Biochemist: The target is 8-oxo-dGTP diphosphatase from Bacteroidota, or possibly one domain of it. The binder is a nanobody, numbered sequentially along its chain.

Target sequence: MKTIKVVCGIIRNGDKIFIARRRKEKSLGGFWEFPGGKLEDGEDPKDALERELQEELSMEVVVEDYFMTNIHKYSTFTIELIAYHCNFISAAGSSTDHDKSEWIIPSKLSEFNLAPADISIALKFIEVSWGR

Starting nanobody: QVQLVESGGGLVQAGGSLRLSCAASGSIFEYAPTGWYRQAPGKQRELVATIAAGGITDYADSVKGRFTISRDNAKNTVYLQMNSLKPEDTAVYYCRHREDFYGDKRDYWGQGTQVTVSS

The predicted pose of the binder on its target:
Amino acid sequence: MKTIKVVCGIIRNGDKIFIARRRKEKSLGGFWEFPGGKLEDGEDPKDALERELQEELSMEVVVEDYFMTNIHKYSTFTIELIAYHCNFISAAGSSTDHDKSEWIIPSKLSEFNLAPADISIALKFIEVSWGR
Amino acid sequence: QVQLVESGGGLVQAGGSLRLSCAASGSIFEYAPTGWYRQAPGKQRELVATIAAGGITDYADSVKGRFTISRDNAKNTVYLQMNSLKPEDTAVYYCRHREDFYGDKRDYWGQGTQVTVSS
Repeated sequence: MKTIKVVCGIIRNGDKIFIARRRKEKSLGGFWEFPGGKLEDGEDPKDALERELQEELSMEVVVEDYFMTNIHKYSTFTIELIAYHCNFISAAGSSTDHDKSEWIIPSKLSEFNLAPADISIALKFIEVSWGR
Repeated sequence: QVQLVESGGGLVQAGGSLRLSCAASGSIFEYAPTGWYRQAPGKQRELVATIAAGGITDYADSVKGRFTISRDNAKNTVYLQMNSLKPEDTAVYYCRHREDFYGDKRDYWGQGTQVTVSS
């Protein structure tokens, strides 16, 4: 079974974080996720995340510390989902892969239908945010 | 190689019903959309119904209220229940499964199944 490496951002703007819903015609369509993209061979993960957020969302961020990696097995591949903290700077457009987005307080993550691979990241983020 | 196999087509009188099945003959990504398209003689292929990963369905206006798309993930099969059939529904019906995961694209089509609705 193939493994796909994906970087994603927990993008913060003040007390809120960004989540986006994948377009229904895409894989995982209708699910919410921490946005990001495929990590290419030899690519630095932080550079990949900056690139993907700019390409997909026209979003500028500062990629900060590593948060966690979730390894999730789907039927035809395994995803290695590598999450980084990000600070939001600006955004200027629509998403190629998403049809909806929200800025939410972290405790609200449990109210969203997250992609299966993103659930563990969200749960851990809520846990560490709650204990602070 | 994944193949999509449609079944359930045939000849039916107007007002009748048919249920089409689309079975995958290999592993497909279960969180990707599947849909039904149809092509009548001399016309362009048109979208009939889709079912997305989260169970969200969409229908062409011409079939709303008459057709229902559904998915059985355990059987790796998508169905199209067609009720109150009209002669205008006569077409070859095609199943399409499209995977688009961070630019990794797969686009599968079935060979089609004929539906003929007589008046």

Where is the site?

Structural biologist: It centres on the target's Lys24 to Gly29 loop, with neighbouring Phe31, a second loop from Tyr74 to Phe77, and strand residues including Ile4, Val6 and Lys38. All structures and binding outcomes here are computed, not measured. Each mutant is built on the best design so far and compared with it.

Biochemist: What does Tyr31Phe/Ala52Glu/Phe101Trp do, with a replacement in each CDR?

Structural biologist: Predicted affinity decreases. Binder positions 31 and 52 keep their partners, though Glu52 forms no salt bridge with target Lys24. The bulkier Trp101 trades target Ile4 for Ile79. These small shifts identify no culprit, and the starting design stays.

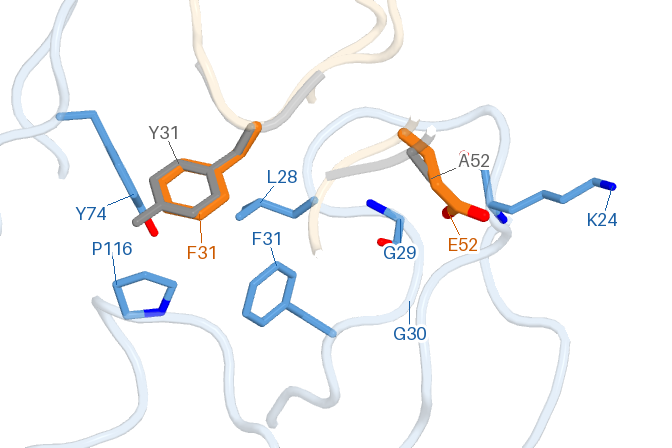
Tyr31Phe and Ala52Glu near target Lys24, Leu28, Phe31 and Tyr74, with old side chains gray, new ones orange and target residues blue. Dashes in these pictures mark polar contacts in a single prediction; the discussion ignores those that don't recur across predictions.

Biochemist: And Phe29Leu/Gly54Pro, in CDR1 and CDR2?

Structural biologist: This also decreases predicted affinity. The binder's Phe29 lies against target Ser27, Leu28, Tyr74 and Phe77, whereas leucine finds no lasting partner. Pro54 gains contact with target Gly30 and Phe31, but that probably cannot repay the lost aromatic packing.

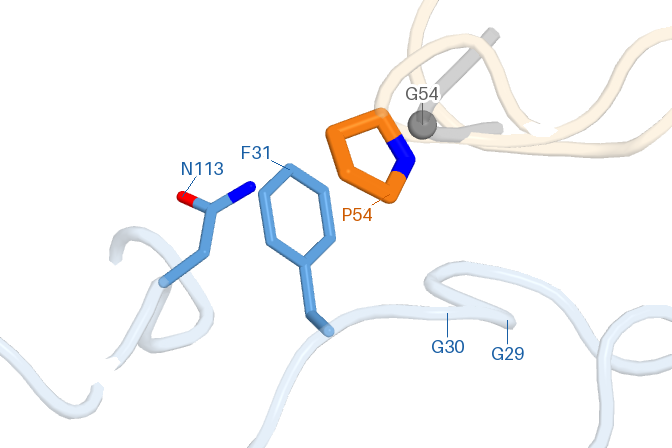
Gly54Pro beside target Gly29, Gly30, Phe31 and Asn113.

Biochemist: What about Glu30Arg/Asp58Tyr?

Structural biologist: Predicted affinity decreases sharply, and the complex cannot be modelled reliably. In the starting design, Glu30 hydrogen-bonds to target Ser75 and Asp58 forms a salt bridge with target Lys24. Removing either carboxylate could be responsible.

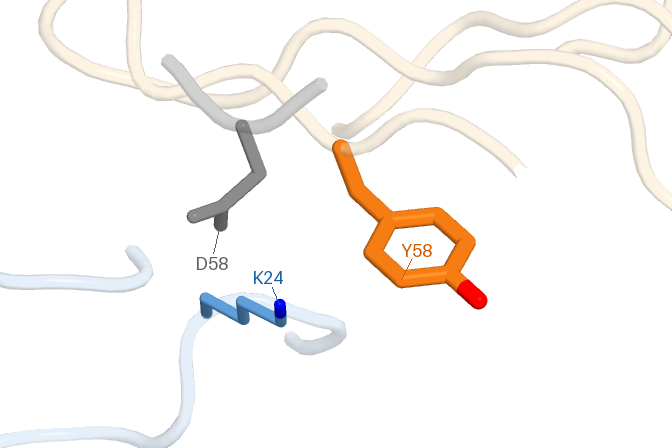
Asp58Tyr with target Lys24.

Biochemist: How does Tyr31Met fare alone?

Structural biologist: Predicted affinity increases, making this the best design so far. Methionine keeps the backbone hydrogen bond to target Leu28 and the packing on Leu28 and Phe31, while giving up Tyr74 and Pro116. A flexible hydrophobic chain may fit here more comfortably than a rigid ring, though the contacts alone don't explain the gain.

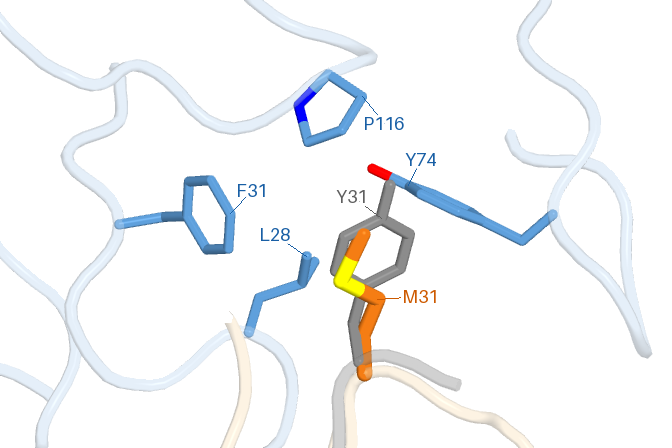
Tyr31Met among target Leu28, Phe31, Tyr74 and Pro116.

Biochemist: With Met31 in place, what comes of Ser27Gln/Ile56Asp/Tyr102Glu?

Structural biologist: A large increase in predicted affinity, so all three carry forward. The longer Gln27 rests on target Thr76, which serine only grazes. Asp56 has no steady partner, but neighbouring Gly54 gains a backbone hydrogen bond to target Gly29. In CDR3, Tyr102 contacts target Val6, Gly36 and Gly37 and hydrogen-bonds to Glu33. Glu102 instead lies against Gly37 and Lys38 and forms a salt bridge with Arg22. Those basic residues plausibly suit an acid despite target Glu56 nearby, but no replacement can take sole credit.

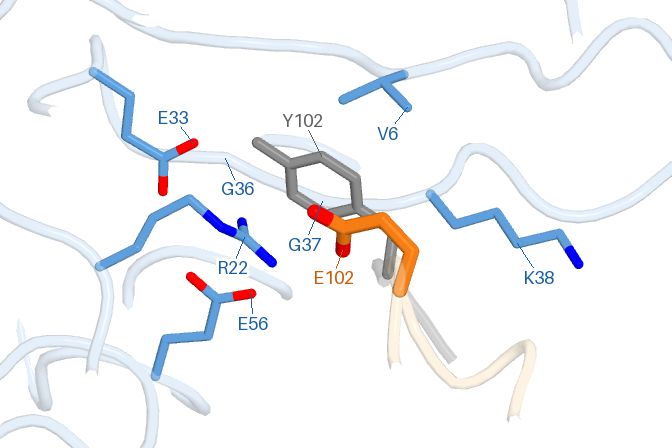
Tyr102Glu with target Val6, Arg22, Glu33, Gly37, Lys38 and Glu56.

Biochemist: What happens with Asp58Glu/Glu99Arg?

Structural biologist: Predicted affinity decreases steeply, with no trustworthy placement of the binder. Lengthening Asp58 might disturb its salt bridge to target Lys24. Glu99 only brushes target Ser27, but arginine reverses its charge near a lysine-bearing loop. Either could matter.

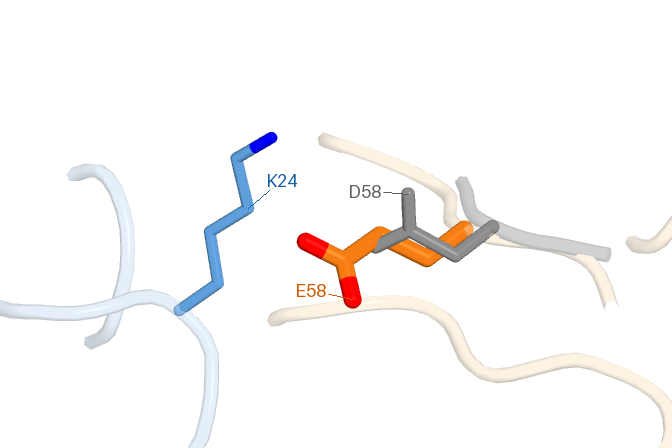
Asp58Glu with target Lys24.

Biochemist: And Glu99Ser by itself, in CDR3?

Structural biologist: The decrease in predicted affinity is large. Both side chains hardly meet the target, so direct contact doesn't explain it. Elsewhere, binder Gln27, Ala32 and Asp100 lose packing on target Thr76, Ser27 and Lys26 respectively, although Glu30 and Asp58 gain some. Glu99 may support the loop arrangement or supply useful negative charge.

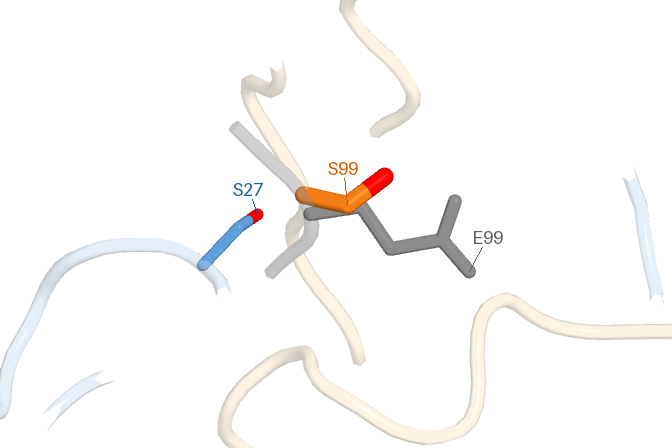
Glu99Ser near target Ser27.

Biochemist: What does Ile28Ala do in CDR1?

Structural biologist: It decreases predicted affinity greatly. The backbone hydrogen bond from this position to target Ser75 disappears, and binder Phe29 comes away from target Ser27, Leu28 and Tyr74. New contacts elsewhere don't compensate. I infer that isoleucine shapes CDR1 so that its neighbour can pack.

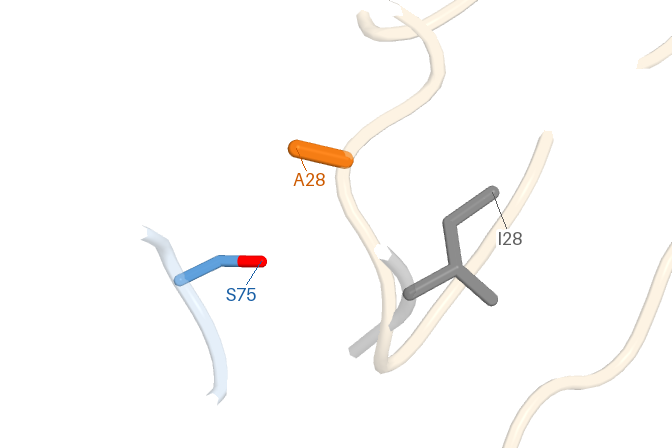
Ile28Ala near target Ser75, with the old binder overlaid on the new pose.

Biochemist: How about Phe29Arg/Ala52Gly/Asp100Ser?

Structural biologist: Predicted affinity decreases heavily, and the binding mode is uncertain. The mutant puts a charge where Phe29 fills a largely hydrophobic patch, and removes the Ala52 methyl from beside target Lys24. It also drops the carboxylate of Asp100, a residue that pairs with target Lys26 and hydrogen-bonds to Ser27. Their separate costs are unknown.

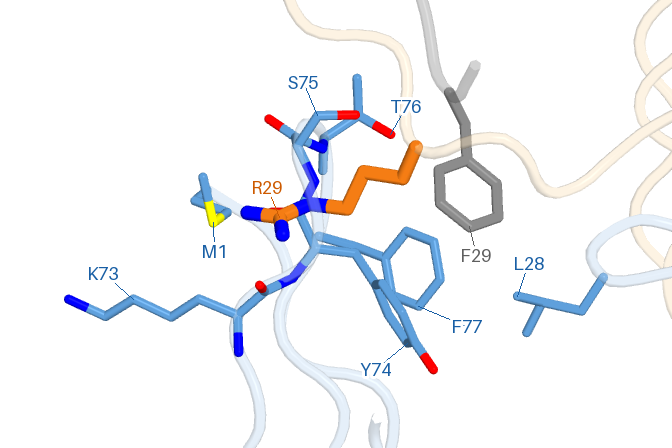
Phe29Arg near target Leu28, Tyr74 and Phe77, with the mutant overlaid on the earlier design's pose.

Biochemist: What is the result of Ile28His/Gly54Leu?

Structural biologist: Predicted affinity shows a large decrease. His28 touches target Ser75 and Leu54 touches target Gly30 and Phe31, but the backbone hydrogen bonds from these positions to Ser75 and Gly29 are gone. Binder Phe29 loses the same packing as with Ile28Ala, again suggesting a displaced CDR1.

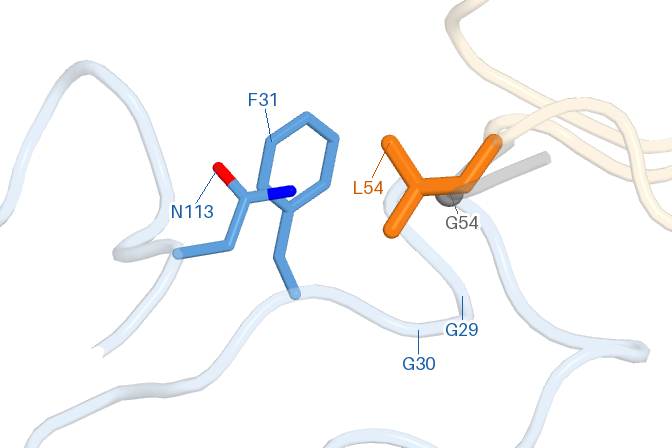
Gly54Leu beside target Gly29, Gly30, Phe31 and Asn113.

Biochemist: And Glu30Leu/Ala53Leu/Asp104Ser?

Structural biologist: Predicted affinity decreases strongly, and no dependable pose emerges. Leucine cannot make Glu30's side-chain hydrogen bond to target Ser75, nor serine Asp104's salt bridge to target Lys2. Leu53 may also crowd target Leu28 and Phe31, where alanine already touches. These explanations remain tentative.

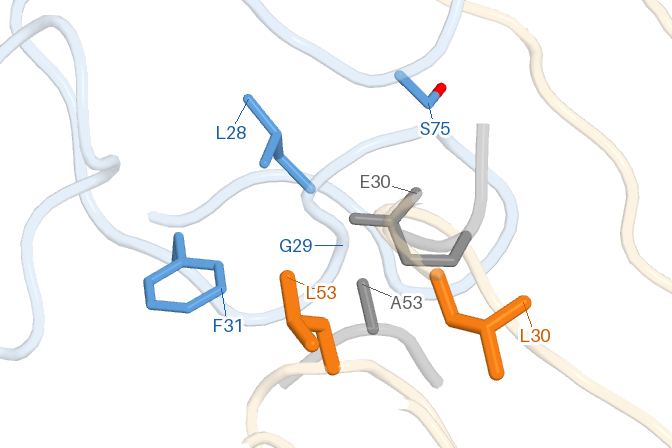
Ala53Leu and Glu30Leu with target Leu28, Gly29, Phe31 and Ser75.

Biochemist: What does Ile28Gln/Ala52Glu give?

Structural biologist: A sharp decrease in predicted affinity, again without a reliable complex. Gln28 removes the isoleucine that bonds through its backbone to target Ser75. Glu52 puts an acid where alanine meets target Lys24, yet both mutants containing it fare worse, so a nearby opposite charge guarantees nothing.

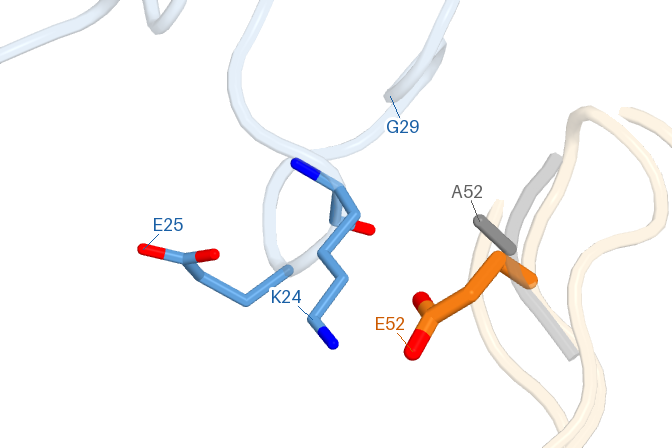
Ala52Glu near target Lys24, Glu25 and Gly29.

Biochemist: What about Phe101Val, in CDR3?

Structural biologist: Predicted affinity decreases by a wide margin. The ring spans target Ile4, Ser27, Leu28 and Phe77, while valine reaches only Phe77. Binder Asp100 also loses a backbone hydrogen bond to target Ser27, and Glu102 leaves Arg22 for Ile4 and Val6. The ring appears both to fill a hydrophobic pocket and to position its neighbours.

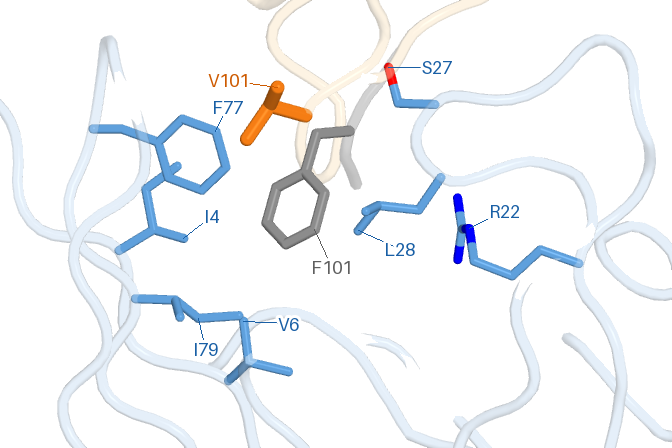
Phe101Val among target Ile4, Val6, Ser27, Leu28 and Phe77.

Biochemist: How does Ile28His/Phe29Leu/Phe101Tyr compare?

Structural biologist: Here predicted affinity decreases greatly. Tyr101 keeps most of the ring's contacts, exchanging target Ile4 for Arg22 and Ile79. CDR1 changes more: His28 touches target Ser75 without the backbone bond, Leu29 has no stable contact, Glu30 loses its bond to Ser75, and Met31 leaves target Phe31 and Pro116. That loop is the likelier cause.

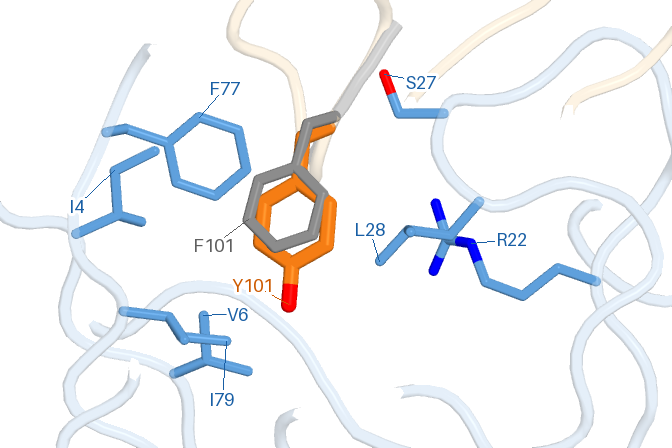
Phe101Tyr with target Ile4, Arg22, Leu28, Phe77 and Ile79.

Biochemist: What does Ala53Gly/Gly54Ala do in CDR2?

Structural biologist: It increases predicted affinity and becomes the best design so far. Gly53 gives up alanine's packing on target Leu28 and Phe31 but gains a backbone hydrogen bond to Gly29. Ala54 keeps its own bond to Gly29 and adds packing on target Gly30 and Phe31. Moving the methyl along seems to let the backbones meet closely. The gain comes despite Glu102 losing its salt bridge to target Arg22.

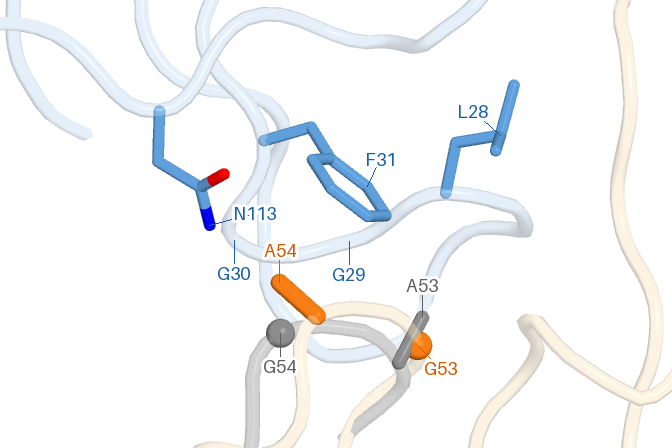
Ala53Gly and Gly54Ala against target Leu28, Gly29, Gly30 and Phe31.

Biochemist: On that background, what about Ala52Gly/Asp56Pro?

Structural biologist: Predicted affinity decreases. Ala52 and Asp56 both now rest against target Lys24, and neither glycine nor proline maintains that contact. Losing this packing probably outweighs the return of the salt bridge between Glu102 and target Arg22.

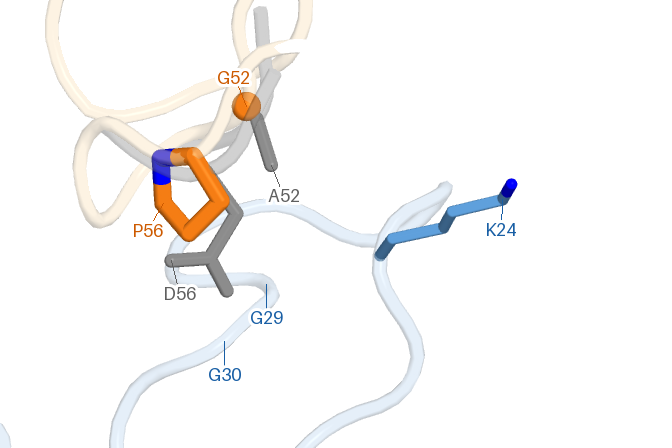
Ala52Gly and Asp56Pro near target Lys24, Gly29 and Gly30.

Biochemist: And Ile28Asn/Met31Phe?

Structural biologist: There is a large decrease in predicted affinity. Asn28 touches target Ser75 more than isoleucine does, the new ring at position 31 adds target Tyr74, and CDR3 gains salt bridges to target Arg22 and Lys38. But binder Phe29 loses target Ser27, Leu28 and Tyr74. That echoes Ile28Ala and points toward position 28, although Met31Phe may contribute.

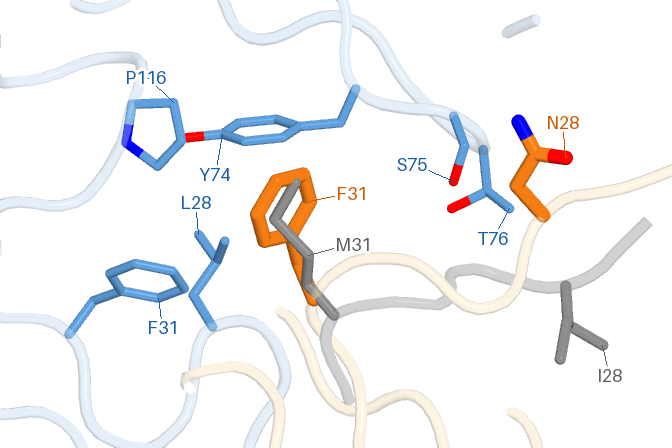
Met31Phe and Ile28Asn with target Leu28, Phe31, Tyr74, Ser75 and Pro116.

Biochemist: What does Phe101Tyr do alone?

Structural biologist: Predicted affinity is essentially unchanged, so phenylalanine stays. Either ring contacts target Ile4, Val6, Ser27, Leu28 and Phe77. The hydroxyl seems tolerated without adding anything, which supports blaming CDR1 in the earlier mutant containing Tyr101.

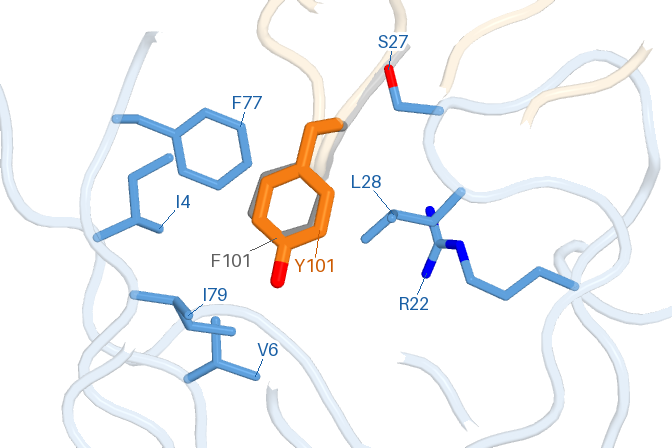
Phe101Tyr among target Ile4, Val6, Ser27, Leu28 and Phe77.

Biochemist: Which design is best overall?

Structural biologist: The one carrying Ser27Gln/Tyr31Met/Ala53Gly/Gly54Ala/Ile56Asp/Tyr102Glu. Its predicted affinity is far above the starting design's, and its interface is modelled with confidence.

Final nanobody: QVQLVESGGGLVQAGGSLRLSCAASGQIFEMAPTGWYRQAPGKQRELVATIAGAGDTDYADSVKGRFTISRDNAKNTVYLQMNSLKPEDTAVYYCRHREDFEGDKRDYWGQGTQVTVSS

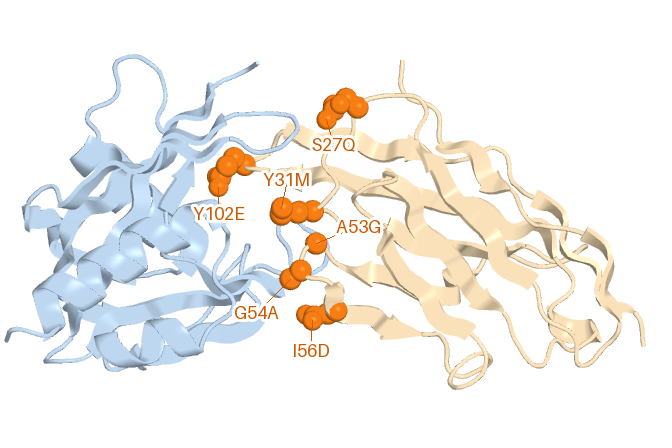
The whole final complex, with the target pale blue, the binder pale orange and side chains that differ from the start as orange spheres.

Biochemist: So what does this target want from a binder?

Structural biologist: The predictions favor aromatic rings at binder positions 29 and 101, both packing on target Leu28 and Phe77: phenylalanine at 29, and phenylalanine or tyrosine at 101. They favor methionine at 31 and a close-fitting Ala52, Gly53 and Ala54, with backbone hydrogen bonds to target Leu28 and Gly29.

Around that core, the favored design places acids near target lysines: Asp56 and Asp58 at Lys24, Asp100 at Lys26, Glu102 at Lys38 and Asp104 at Lys2. Gln27 and Glu30 hold target Thr76 and Ser75. These polar residues are only changed in combinations, so their individual worth is less certain.

The predictions argue against shrinking either ring, adding bulk at 52 to 54, or stripping away the acids. They also favor keeping Ile28 and Glu99, whose side chains have little target contact but may hold the binding loops in shape.